# Minibinder design against a DUF5615 domain-containing protein from Terriglobia

Target sequence: MIRFLADANFNFSIVKGCRHREPAMDFLSANEAGLDGIPDPDVLAIASDENRILVTHGIKTMPQHFGDFLMTVRSCPGVFLVSQDEAIAVVVDELVLIWAASDAQEWENRIVKLPRL

Starting binder sequence: KKKKKRSRWWDDEDLAEILEEQKEKMAEQLESMLENNGDGDEEEIAELVEKFEAFMESMAELIEDDEEE

Predicted complex (target, then binder):
Amino acid sequence: MIRFLADANFNFSIVKGCRHREPAMDFLSANEAGLDGIPDPDVLAIASDENRILVTHGIKTMPQHFGDFLMTVRSCPGVFLVSQDEAIAVVVDELVLIWAASDAQEWENRIVKLPRL
Amino acid sequence: KKKKKRSRWWDDEDLAEILEEQKEKMAEQLESMLENNGDGDEEEIAELVEKFEAFMESMAELIEDDEEE
């Protein structure tokens, strides 16, 4: 099953909403992962090491860091970019759908904006 | 519902510039790998190409999504 990691500045209400909707979902929060103050390249390394899709609001900085990360010998399970302006319920609905209805391989090495609809 | 100026946290020109820079880095990496012919370069080259194609395709979708009328 797909596993998620929330970036340090990611809206925790989304994480809580996902966990409420699907208690079986493995969504690791930034606090639980100790991500406070950790630079984006290191966050990507953590996500890759734990085989988690990184969920973040950092659209301006993450694309470059992600591209640089992929130049190494490492792969990344994927990066989901979420606008801070999106309704929490909409984002939660989409993350639950992706978790339930997609394969982890579909997102590997991709950077995707959510919601897509 | 007046929706003209999206509240965006990114700029299309910045994303396109990042994509072009990454294409250049990828080309340099491939060139280096081809010069250092080795005992598995074919597989490593294929893996790098696949990863970067996935990245480029997803980046292009971000840019195109933003250019949607």

All structures here were modelled, and every statement about binding comes from computation rather than measurement.

## Round 1: W9I/Q22A

In the binder's first helix, Trp9 lay against target Ile59, Leu81, Val82 and Ser83 and hydrogen-bonded to the His57 backbone. Binder Gln22 touched target Gly67 and hydrogen-bonded to Asp68. The mutations were predicted to weaken binding. Ile9 reached only target Ile59 and Lys113, while Ala22 merely grazed Met71. Lost packing or lost hydrogen bonds could have been responsible.

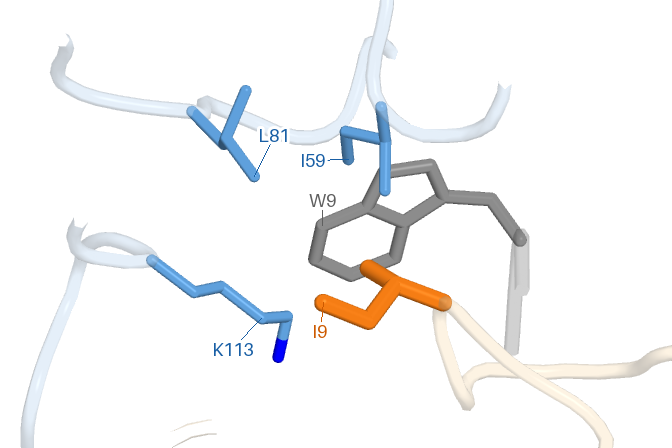
W9I near target Ile59, Leu81 and Lys113, with the old binder overlaid on the new pose (old side chain gray, new orange, target blue). Dashes in these pictures mark polar contacts in a single prediction; the text goes by what most predictions agree on, which may be fewer bonds.

## Round 2: K51M/D65E

In the second helix, binder Lys51 hydrogen-bonded to the backbone of target Leu70, Thr72 and Arg74, while Asp65 skimmed target Lys113. Predicted binding was essentially unchanged. Met51 gave up the hydrogen bonds but lay against target Leu70, Arg74 and Asn109, so packing may have compensated. Glu65 remained peripheral.

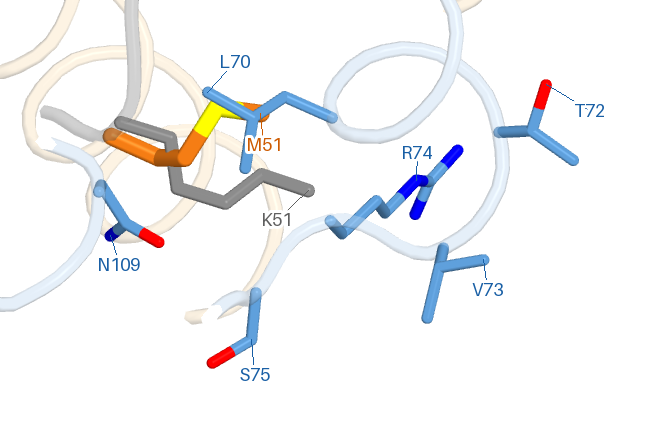
K51M beside target Leu70, Arg74, Ser75 and Asn109.

## Round 3: I18T/L62W

Binder Ile18 rested on target Pro63 and Gln64, and binder Leu62 on target Lys113. Predicted binding became far weaker. The variant could not be placed reliably, leaving only guesses: threonine offers less nonpolar surface, and tryptophan may have been too bulky.

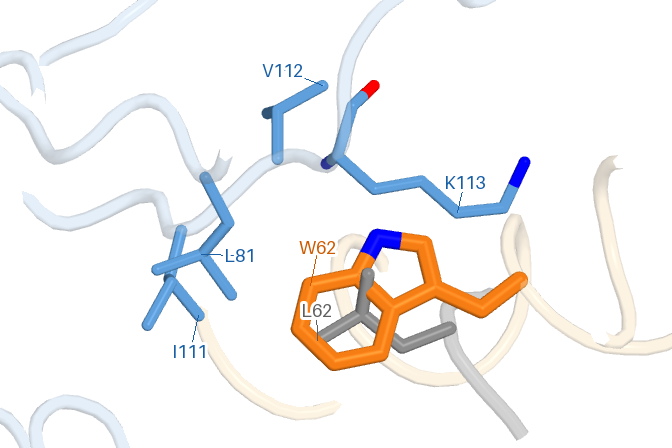
L62W with target Leu81, Ile111 and Lys113.

## Round 4: S7D/L15I

Binder Ser7 had no stable contact, whereas Leu15 touched target Pro63. These mutations made little difference to predicted binding. Asp7 brushed target Ser83 and Ile15 lost hold of Pro63, suggesting that this contact contributed little.

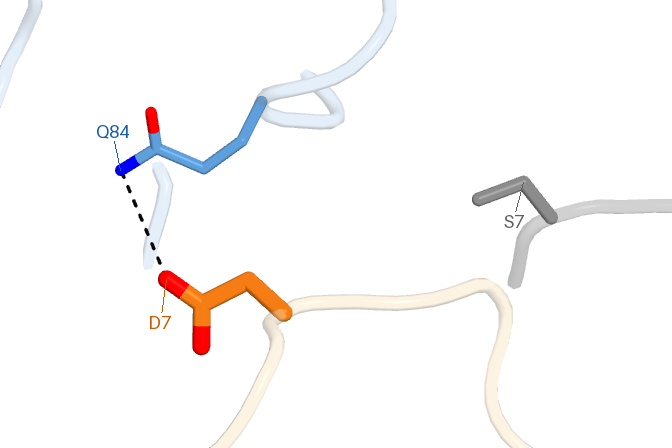
S7D near target Gln84, with the old binder overlaid on the new pose.

## Round 5: L15V/K51Q/F55Y

Binder Leu15 met target Pro63, and Lys51 bonded to the backbone around target Leu70. Binder Phe55 nestled among target Phe66, Gly67, Leu70 and Ile111. Predicted binding held level. Val15 lost contact and Gln51 lost the hydrogen bonds, but Tyr55 preserved the aromatic packing and added a hydrogen bond to the target's Pro63 backbone. Gains and losses may have cancelled.

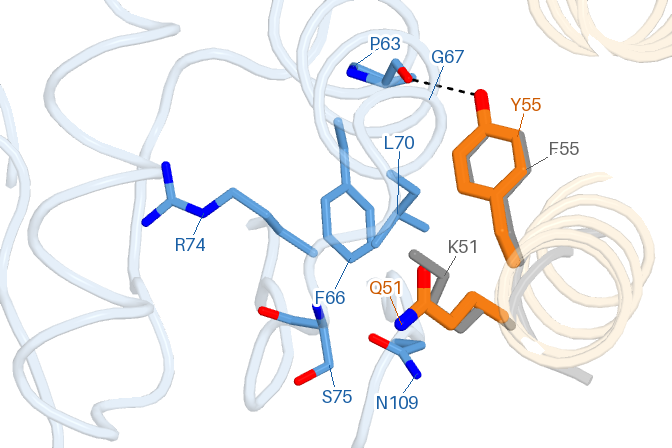
F55Y and K51Q among target Pro63, Phe66, Leu70 and Asn109.

## Round 6: W9I/W10A

Binder Trp9 covered the target patch around Ile59 and Leu81, and Trp10 touched target Ile59 and Lys113. Replacing both left predicted binding about the same. Neither new residue made a lasting contact, so the tryptophans appeared dispensable. This pointed to Q22A as the likelier cost in round 1.

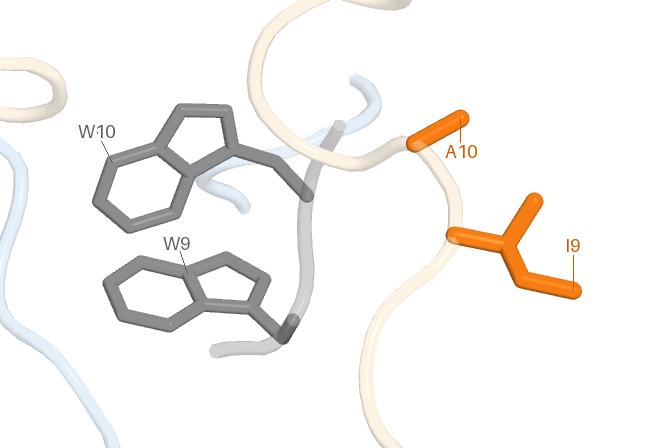
W9I and W10A, with the old binder overlaid on the new pose and no target residue close enough to draw.

## Round 7: M26F/K51R

Binder Met26 only grazed target Met71, while Lys51 bonded to the backbone of target Leu70, Thr72 and Arg74. The pair was predicted to strengthen binding and became the working design. Phe26 and binder Gln29 now pressed against target Met71. Arg51 kept the bond to target Leu70 and lay along Arg74, Ser75 and Asn109. Better burial of the nonpolar methionine may have helped, though neither mutation was tested alone.

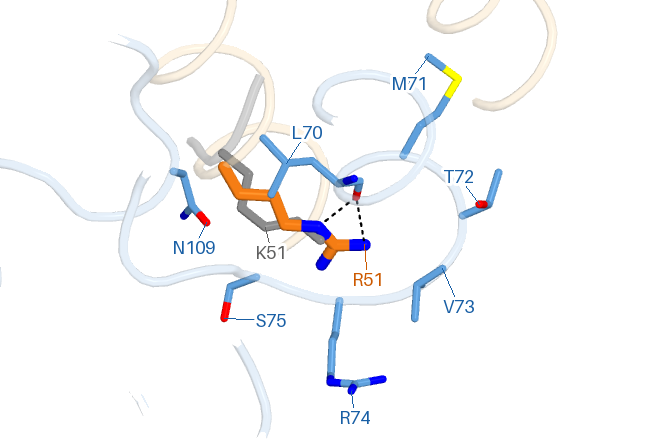
K51R beside target Leu70, Met71, Arg74, Ser75 and Asn109.

## Round 8: D11L/N37A/D66V

Binder Asp11, Asn37 in the connecting loop and Asp66 all lacked stable target contacts. Predicted binding was stronger, and all three mutations were carried forward. Leu11 settled against target Ile59 and Lys60, Val66 brushed Lys113, and Ala37 stayed clear. Binder Glu69 gained a salt bridge to target Lys113 as Trp10 lost its contacts. Leucine's fit with the nonpolar Ile59 was one plausible contributor.

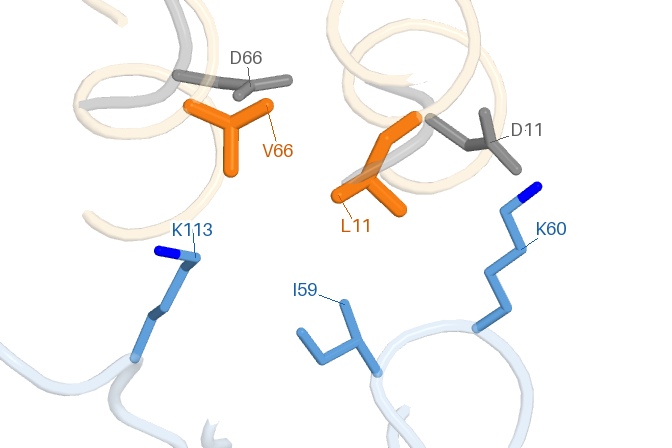
D11L and D66V with target Ile59, Lys60 and Lys113.

## Round 9: Q29R/S58D/L62F

Binder Gln29 touched target Met71 and bonded to its backbone. Binder Ser58 sat against target Arg110 and Ile111, bonding to the latter's backbone, and Leu62 met target Leu81 and Lys113. The mutations were predicted to weaken binding greatly. Arg29 kept only the hydrogen bond, yet Asp58 added a salt bridge to target Arg110 and Phe62 also reached Ile59. The contacts did not readily explain the drop; crowding or partial burial of the aspartate's charge was possible.

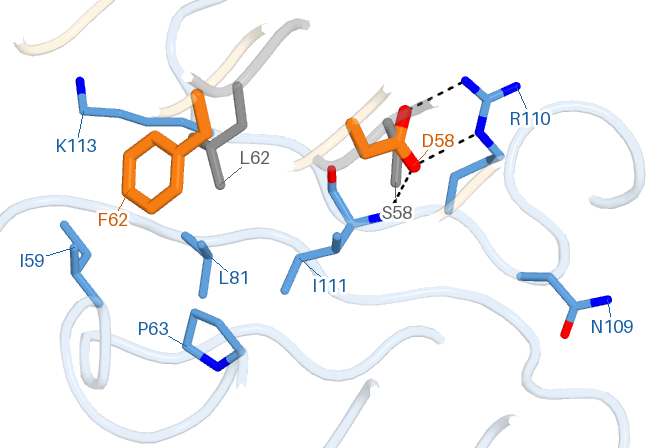
S58D and L62F among target Ile59, Leu81, Arg110, Ile111 and Lys113.

## Round 10: R51Q/E61T

Binder Arg51 bonded to the target's Leu70 backbone and lay along the adjacent loop, while Glu61 barely reached target Arg116. Predicted binding fell sharply. No dependable pose emerged. Gln51 had been tolerated in round 5, so the cause might have been the different background, or threonine's poor fit within a helix.

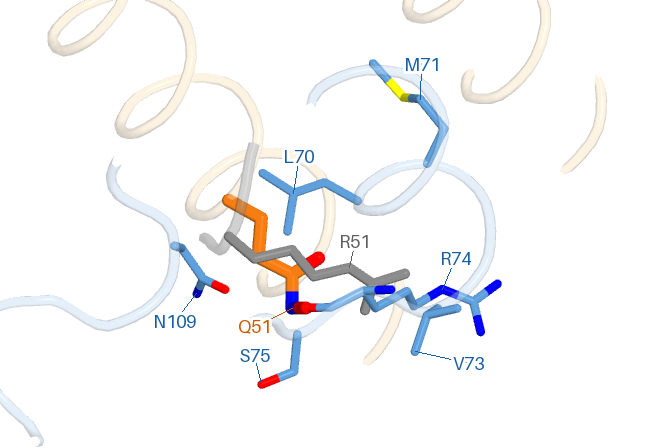
R51Q with target Leu70, Arg74, Ser75 and Asn109.

## Round 11: E57R/D65G

Binder Glu57 formed a salt bridge with target Arg110, and Asp65 skimmed target Arg116. The variant had much weaker predicted binding. Neither replacement held a contact. Binder Glu61 took over the bridge to Arg110, but Glu69 lost its bridge to target Lys113. Arg57 probably brought like charges together, and glycine may have loosened the helix end.

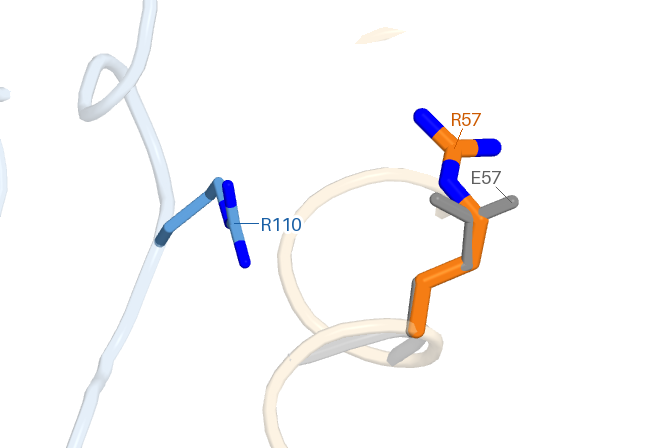
E57R near target Arg110.

## Round 12: K25R/L48S/D65N

Binder Lys25 paired with target Asp68 and, like Leu48, touched target Met71. Binder Asp65 grazed target Arg116. Together, the mutations were predicted to weaken binding. Arg25 retained the lysine's contacts, whereas Ser48 and Asn65 made none. Losing nonpolar cover over Met71 seemed the likeliest cause.

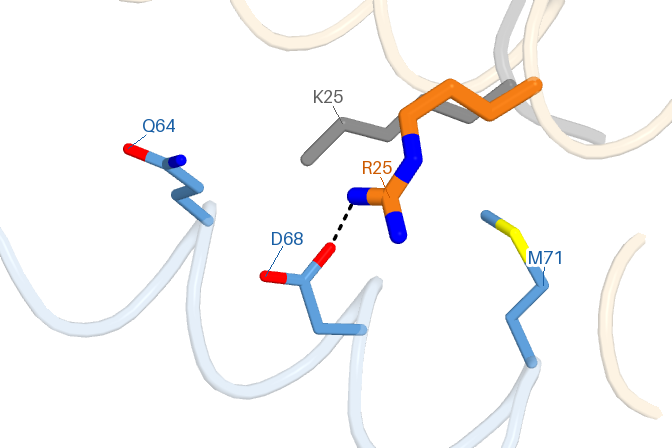
K25R with target Gln64, Asp68 and Met71.

## Round 13: K25A/D65E

Binder Lys25 still bridged to target Asp68 and touched Met71, with Asp65 at the fringe near target Arg116. Predicted binding hardly moved. Ala25 still met Met71, and Glu65 brushed target Lys113 and Arg116. The lost salt bridge was apparently expendable, perhaps because exposed charges are well solvated by water.

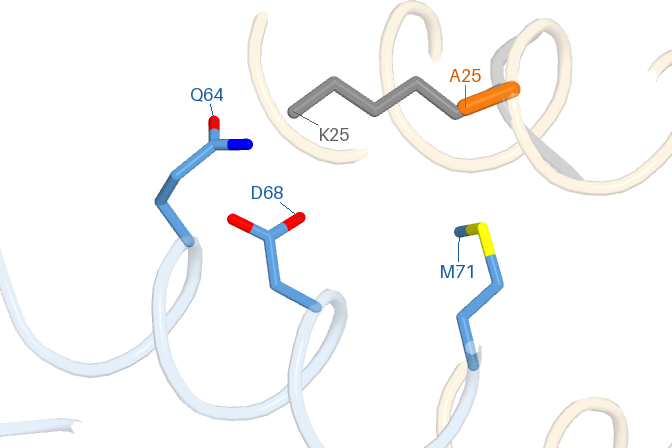
K25A with target Gln64, Asp68 and Met71.

## Round 14: D14L/E69Q

Binder Asp14 made no lasting contact, and the terminal Glu69 paired with target Lys113. Stronger binding was predicted, making this the working design. Leu14 lay against target Lys60, while Gln69 barely reached Lys113. Packing on the lysine's hydrocarbon stem may have outweighed the lost salt bridge, although the mutations were not separated.

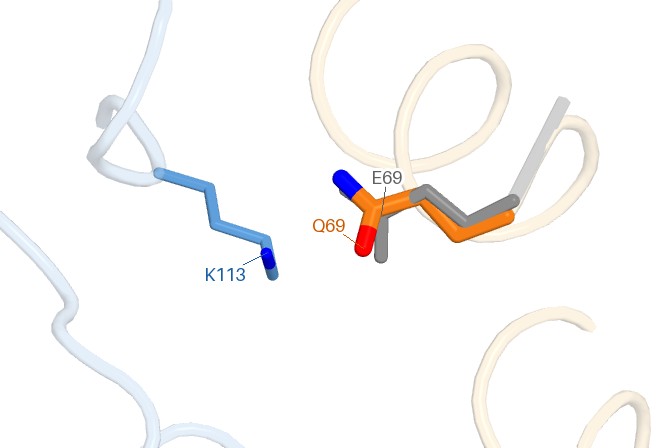
E69Q near target Lys113.

## Round 15: K23L/V49I/E64K

Binder Lys23, Val49 and Glu64 had no persistent target contacts. The mutations left predicted binding much as it was. Their replacements also stayed off the target, which probably explained the indifference.

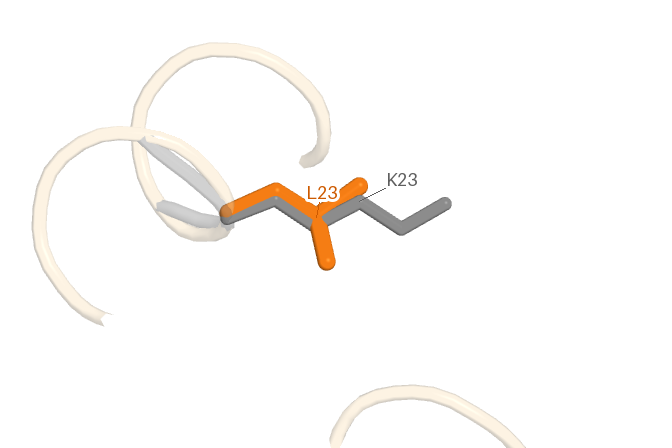
K23L, with no target residue close enough to draw.

## Round 16: L11V/L62M

Binder Leu11 rested on target Ile59 and Lys60, and Leu62 on target Leu81 and Lys113. Predicted binding was weaker. The shorter Val11 only grazed Ile59, while Met62 kept the old contacts and added target Ile111. Reduced reach at position 11 was a plausible cause, but the more flexible methionine could also have cost something.

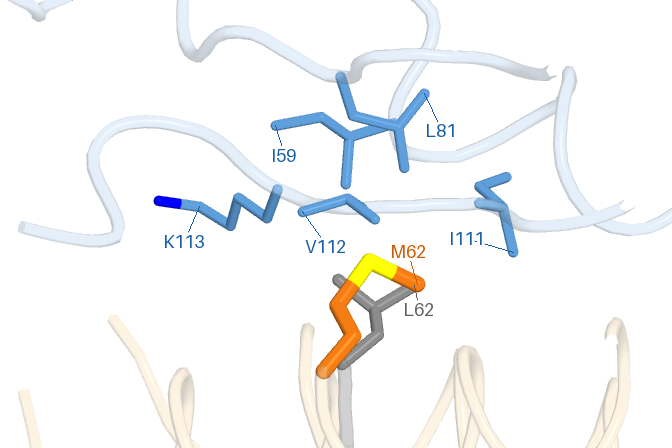
L62M among target Ile59, Leu81, Ile111 and Lys113.

## Round 17: R51K/L62P

Binder Arg51 bonded to the target's Leu70 backbone, and Leu62 touched target Leu81 and Lys113. This pair was predicted to weaken binding severely. The model found no trustworthy placement. Since earlier designs had accommodated Lys51, the main suspect was proline, which cannot donate the backbone hydrogen bond a helix needs.

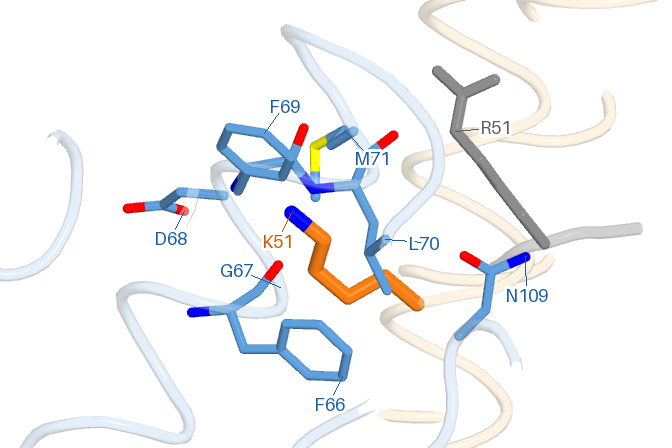
R51K near target Leu70, Met71 and Asn109, with the variant overlaid on the earlier design's pose.

## The resulting design

The round 14 design was the best overall, carrying D11L/D14L/M26F/N37A/K51R/D66V/E69Q. Its interface was confidently modelled, and its predicted binding was far stronger than the starting binder's.

Final binder sequence: KKKKKRSRWWLDELLAEILEEQKEKFAEQLESMLENAGDGDEEEIAELVERFEAFMESMAELIEDVEEQ

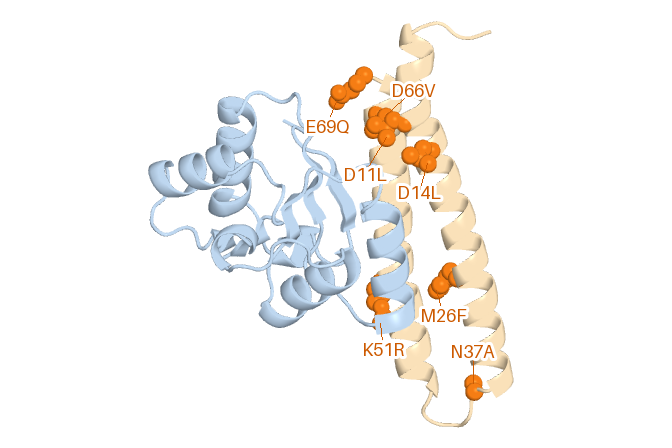
The final complex, with the target pale blue, the binder pale orange and side chains differing from the start as orange spheres.

## What this target wants from a binder

The predictions favored two helices presenting nonpolar side chains: binder Leu11 and Leu14 at target Ile59 and Lys60, Ile18 and Met59 at target Pro63, and Leu48 and Phe52 at target Met71. Binder position 55 suited an aromatic ring against target Phe66, Leu70 and Ile111. Position 62 fared best as leucine, and Phe26 arrived with a predicted gain.

The favored polar residues were binder Gln22 at target Asp68, a small Ser58 at the target's Ile111 backbone, and an acidic Glu57 facing target Arg110. Arg51 suited the target backbone at Leu70, though that position tolerated alternatives in early designs. The binder's Trp9, Trp10 and the salt bridges from Lys25 and Glu69 appeared dispensable.

Because mutations came in groups, individual effects remained inferences. With that caveat, the predictions argued against shrinking binder residues 11, 18, 22 or 48, placing aromatic bulk at 62, putting positive charge opposite target Arg110, or introducing glycine or proline into the second helix.